User: How can a nanobody grip a surface where oily methionine and aromatic side chains lie among arginines, lysines and exposed backbone? That is the problem at this site on a TfoX/Sxy family protein from Algiphilus sp.

Target: MNADLQFAQLVADQLSEWAPIRPRRMFGGVGLFREGRMFALVYDGALYFKCNAQNAAAFDAVQAPAFCYHRQGRTIALSYRQAPEAAIDDADDLRGWADHAWRAALSKSHDTN

Starting nanobody: QVKLEESGGGLVQAGGSLRLSCAASGSLSSFNGVGWFRQAPGKEREFVADIMIGDGKTYYADSVKGRFTIYRDNYKNTVYLQMNSLKPEDTAVYYCNAVDLSDAREYWGQGTQVTVSS

Reply: It has to match greasy and polar groups at close quarters. All structures and binding outcomes here are computed predictions, not measurements. Numbering is sequential along each chain, not an antibody scheme. Each step is compared with the template, the best design so far.

User: Would Leu101Lys in CDR3 likely compromise the binder's hold?

Reply: Yes, likely severely. Leu101 nestles against the target's Met26, Met38 and Leu78, its backbone hydrogen-bonding to Tyr80. Lysine yields no reliable pose, perhaps because it brings positive charge near the target's Lys50.

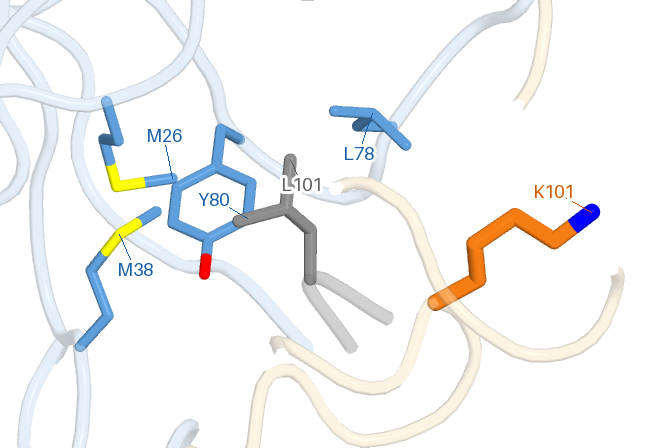
Leu101Lys overlaid on the earlier pose near Met26, Met38, Leu78 and Tyr80, with the old side chain gray, the new orange and the target blue. Here and below, any dashes link polar atoms that lie close in one sampled model; the text goes by what most predictions agree on, which may be fewer bonds.

User: Rate Asp50Glu in CDR2.

Reply: Harmful, most likely. Asp50 touches the target's Met26 and Phe27 and hydrogen-bonds to the Phe27 backbone. The longer glutamate instead forms salt bridges with Arg24 and Arg25, but the pose shifts, and the binder's framework Phe37 and Phe47 lose those arginines.

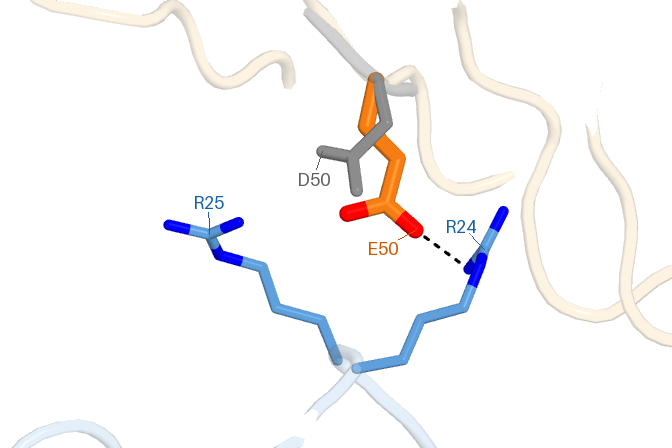
Asp50Glu with target Arg24 and Arg25, the old binder overlaid on the new pose.

User: What affinity change is expected for Tyr59Met in CDR2?

Reply: A large decrease. Tyr59 lies against the target's Phe27 and Gly28, and methionine gives no dependable pose. A flexible chain may be a poor replacement for a flat ring.

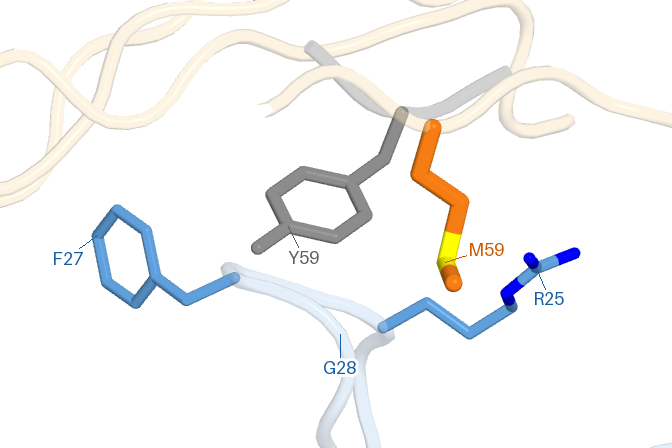
Tyr59Met beside target Arg25, Phe27 and Gly28.

User: Does Glu106Gly in CDR3 strengthen binding?

Reply: No, predicted binding gets weaker. Glu106 pairs with the target's Arg24 and rests on Phe33. Glycine has no side chain for either job, and the pose becomes uncertain.

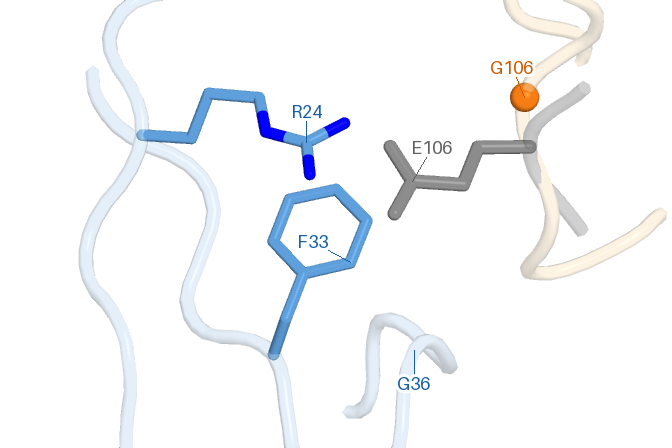
Glu106Gly near target Arg24, Phe33 and Gly36.

User: Your verdict on Val99Ile in CDR3: help, hindrance or neither?

Reply: Neither, as modelled. Both branched hydrophobes touch the target's Phe27, while the binder's Leu101 loses contact with Met26. The template keeps valine.

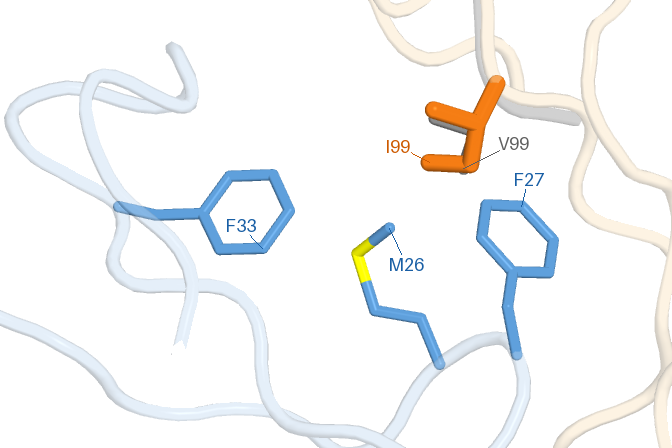
Val99Ile among target Met26, Phe27 and Phe33.

User: Is Asp50Asn expected to increase affinity?

Reply: No; a large decrease is expected. Asparagine nearly matches aspartate in shape, yet no convincing pose emerges. Together with glutamate's result, this suggests that the hydrogen bond to the target's Phe27 backbone depends on both charge and reach.

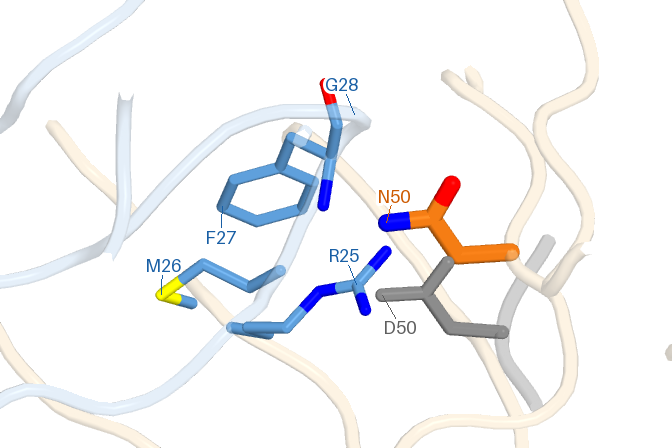
Asp50Asn beside target Arg25, Met26, Phe27 and Gly28.

User: Would Gly33Trp in CDR1 likely compromise the hold?

Reply: Yes, likely badly. Gly33 only grazes the target's Phe27, and tryptophan leaves no credible pose. There is probably no room for its rings.

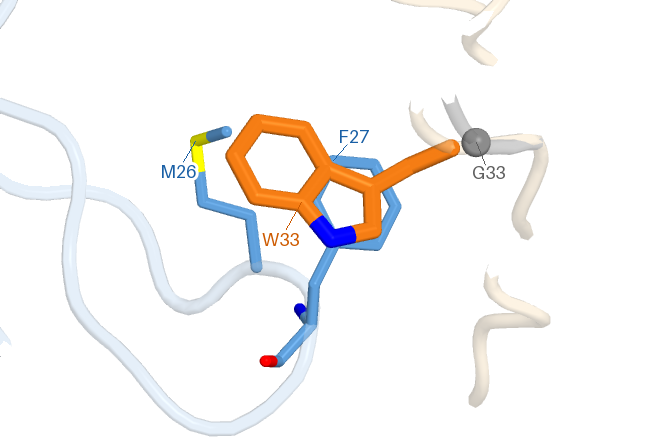
Gly33Trp overlaid on the earlier pose by target Met26 and Phe27.

User: Rate Ala104Pro in CDR3.

Reply: Neutral, most likely. Proline preserves the main-chain hydrogen bond with the target's Met38 and the contact with Ala105, trading Lys50 for packing against Met38 and Lys108. Alanine stays in the template.

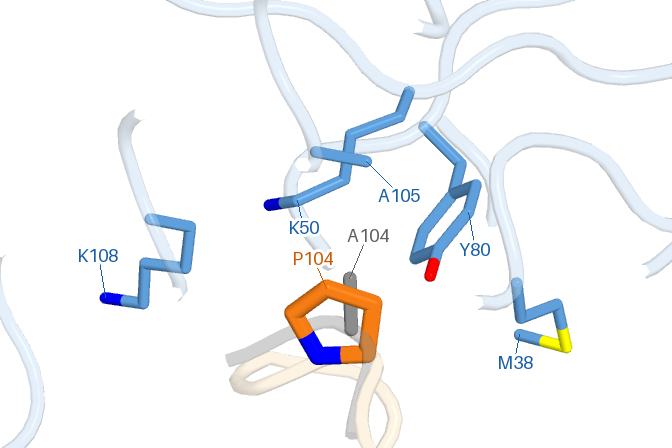
Ala104Pro among target Met38, Lys50, Tyr80, Ala105 and Lys108.

User: What change is expected from Met52Tyr, Gly54Pro and Asp55Ile in CDR2, plus Leu101Arg?

Reply: A decrease in affinity. The binder docks differently: residue 52 leaves the target's Phe27 and Tyr69 for Asp13 and Ser16, residues 54 and 55 make no lasting contact, and Arg101 merely brushes Gln9. No single substitution can be blamed.

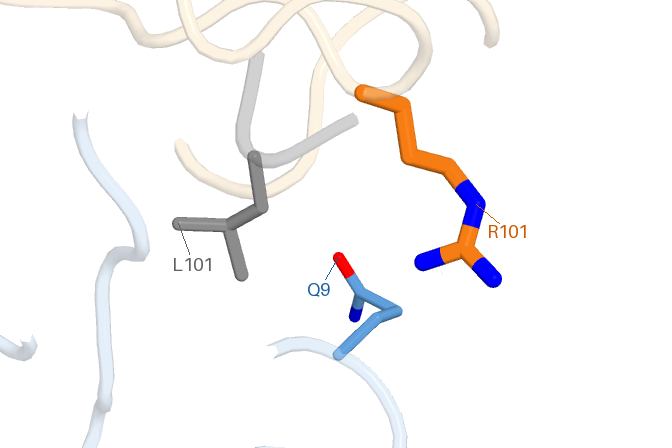
Leu101Arg near target Gln9, the old binder overlaid on the new pose.

User: Does Leu101Glu strengthen binding?

Reply: Yes, it is predicted to. In place of leucine's oily contacts, glutamate hydrogen-bonds to the side chain and backbone of the target's Ser79, while its own backbone bonds to Lys50. The binder's Val99 moves from Phe27 to Met26 and Phe33. This patch apparently welcomes an acceptor, and the variant becomes the template.

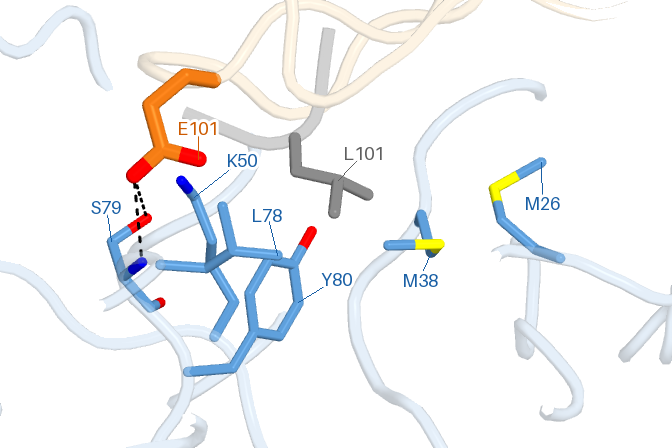
Leu101Glu with target Met26, Met38, Lys50, Leu78, Ser79 and Tyr80.

User: Is Tyr59Trp a help, a hindrance or neither?

Reply: A predicted help. Tryptophan covers the same target residues, Phe27 and Gly28, and the binder's Asn32 gains contact with Leu78. Given methionine's result, a broad aromatic face seems to suit this loop. Trp59 joins the template.

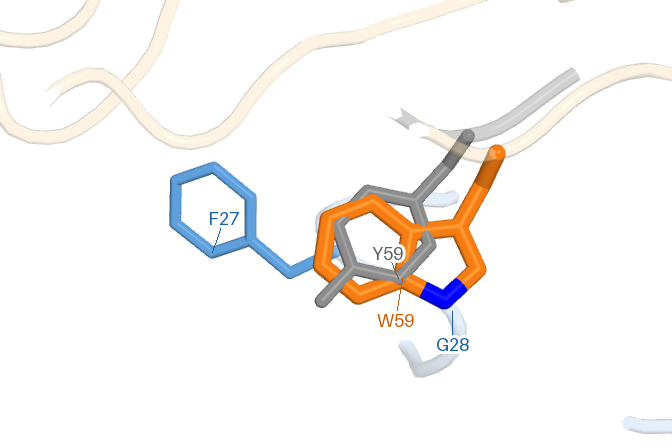
Tyr59Trp against target Phe27 and Gly28.

User: Is the reversion Glu101Leu expected to increase affinity?

Reply: No; a large decrease is expected. Leucine regains the target's Met38 and Tyr80 but gives up the bonds to Ser79 and Lys50. The pose shifts, and CDR2 loses contacts with the target's Phe67 and Arg71.

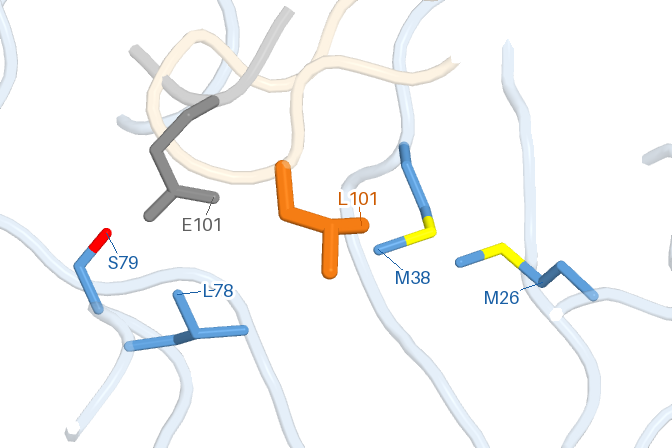
Glu101Leu near target Met26, Met38, Leu78 and Ser79.

User: Would Gly54Leu, Trp59Tyr, Glu101Ile and Ala104Gly together likely compromise the hold?

Reply: Yes, they likely would. Leu54 reaches the target's Tyr69 and Tyr59 bonds to the Phe27 backbone, but Ile101 loses Ser79, and Gly104 sheds its packing against Arg37, Met38 and Lys50. Their separate effects are unresolved.

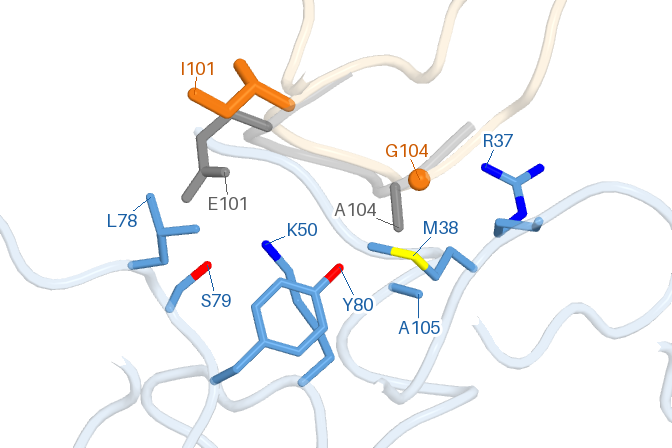
Ala104Gly and Glu101Ile with target Arg37, Met38, Lys50, Leu78, Ser79, Tyr80 and Ala105.

User: Rate Asp50Glu and Ile51Ala in CDR2, combined with Glu101Asp and Asp103Glu in CDR3.

Reply: Very harmful, most likely. Glu50 still bonds to the target's Phe27 backbone and Asp101 to Ser79. Ala51 loses a faint touch on Phe27, and residue 103 switches its salt bridge from Arg37 to Lys108. These modest changes don't explain so large a drop.

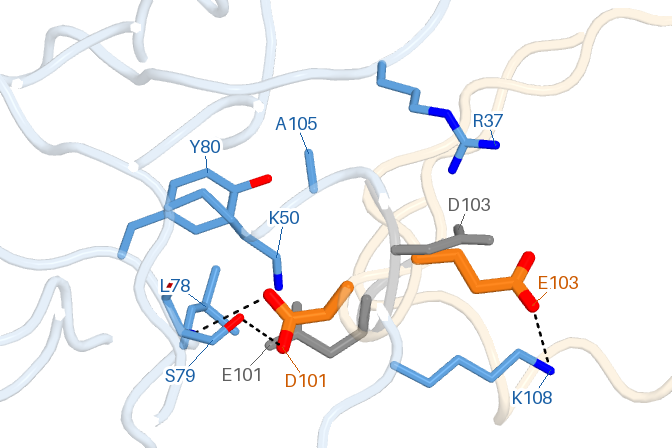
Glu101Asp and Asp103Glu near target Arg37, Lys50, Ser79 and Lys108.

User: What affinity change is expected for Asp55Leu?

Reply: None to speak of. Aspartate touches the target's Tyr69; leucine also reaches His70, Arg71, Arg74 and Ile76 and bonds through its backbone to Arg71. The binder's Met52 and Gly54 lose Phe67 and Arg71, however, possibly cancelling the gain. The template is unchanged.

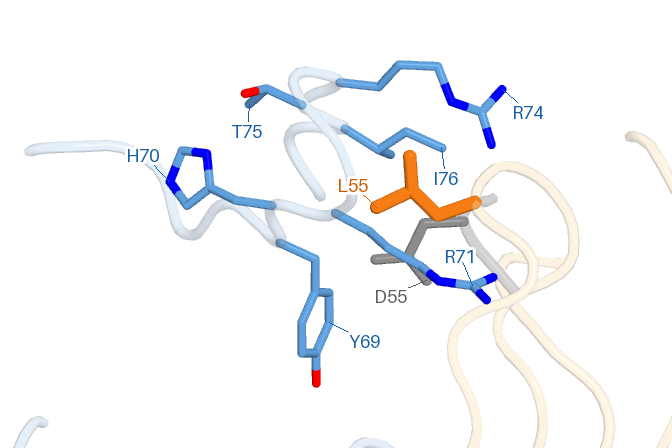
Asp55Leu against target Tyr69, His70, Arg71, Arg74, Thr75 and Ile76.

User: Do Asn32Ile in CDR1, Asp55Leu, Glu101Leu and Ser102Phe in CDR3 together strengthen binding?

Reply: Yes, predicted binding strengthens, making this the template. Leu55 spreads over the target's Tyr69 to Arg71 and Arg74 to Ile76. Phe102 keeps serine's backbone bond to Lys50 and adds contact with His110. Ile32 retains Phe27 but loses Leu78, and Leu101 loses Ser79 but holds Lys50 through its backbone. Alone, Asp55Leu is neutral and Glu101Leu very harmful, so the credit goes to the combination.

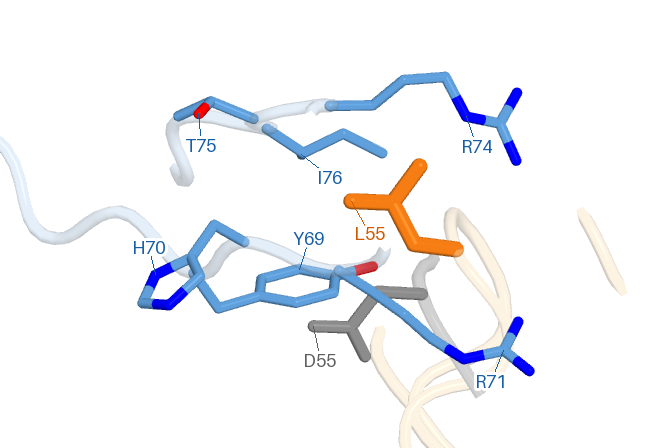
Asp55Leu in the combined variant, with target Tyr69, His70, Arg71, Arg74, Thr75 and Ile76.

User: Your verdict on Asp50Val?

Reply: A major hindrance, by prediction. Valine's side chain cannot hydrogen-bond to the target's Phe27 backbone, and no trustworthy pose results. Oiliness apparently cannot replace that bond, even beside Met26 and Phe27.

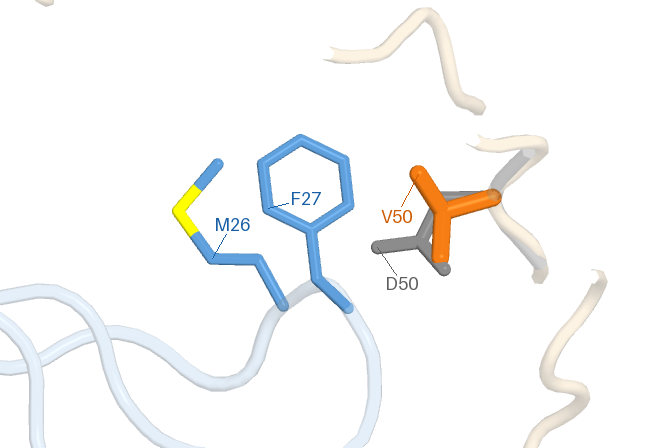
Asp50Val overlaid on the earlier pose by target Met26 and Phe27.

User: Is Gly33Leu expected to increase affinity?

Reply: No; a steep decrease is expected. Like tryptophan, leucine gives no settled pose, again suggesting crowding where glycine just skims the target's Phe27.

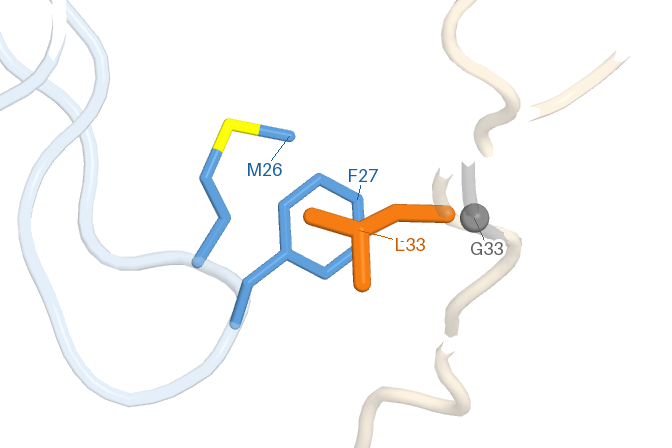
Gly33Leu overlaid on the earlier pose by target Met26 and Phe27.

User: Would Leu101Gly likely compromise the hold?

Reply: Yes, likely severely. The backbone bond to the target's Lys50 disappears, and the binder's Met52 loses Leu78. Leucine's side chain makes little direct contact in this template, so glycine may hurt by loosening CDR3.

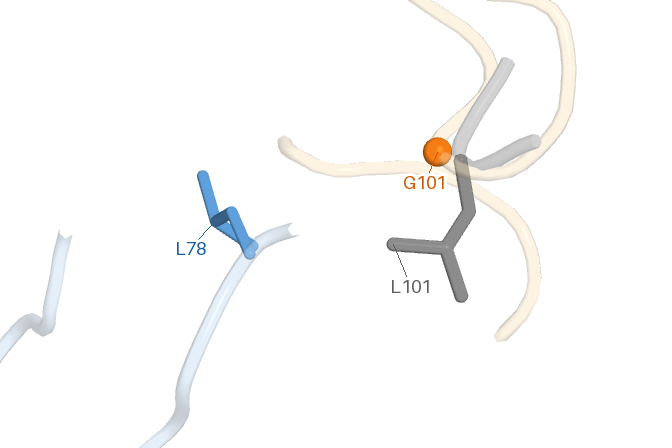
Leu101Gly near target Leu78.

User: Which design is best overall, and what does this target want?

Reply: The one carrying Asn32Ile, Asp55Leu, Tyr59Trp and Ser102Phe, with leucine back at 101. It is predicted to bind far better than the start, with a confidently modelled interface.

Final nanobody: QVKLEESGGGLVQAGGSLRLSCAASGSLSSFIGVGWFRQAPGKEREFVADIMIGLGKTWYADSVKGRFTIYRDNYKNTVYLQMNSLKPEDTAVYYCNAVDLFDAREYWGQGTQVTVSS

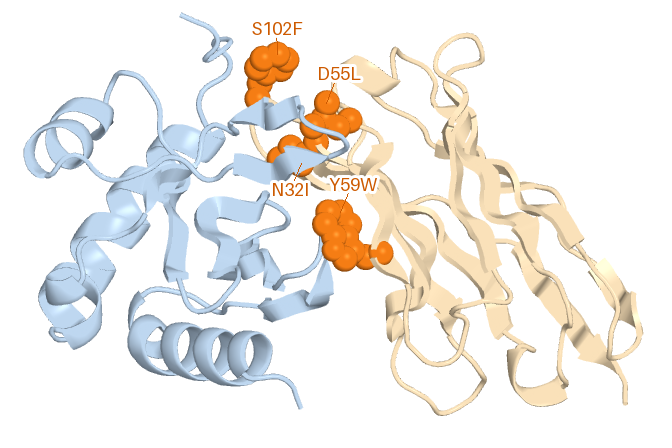
The final complex, target pale blue and binder pale orange, with side chains that differ from the start as orange spheres.

Around the target's Phe27, the predictions favor aspartate at binder position 50 for the backbone bond, a broad aromatic at 59, and glycine at 33. They favor keeping Glu106 paired with the target's Arg24, and the best design also retains Asp103 against Arg37 and the backbone bond from Ala104 to Met38.

Position 101 depends on its neighbors: glutamate is favored for reaching the target's Ser79, while leucine does well alongside Ile32, Leu55 and Phe102. Leu55's broad contact around the target's Tyr69 pays off only in that combination.

The predictions argue against bulk at 33, glutamate, asparagine or valine at 50, methionine at 59, lysine or glycine at 101, and glycine at 106.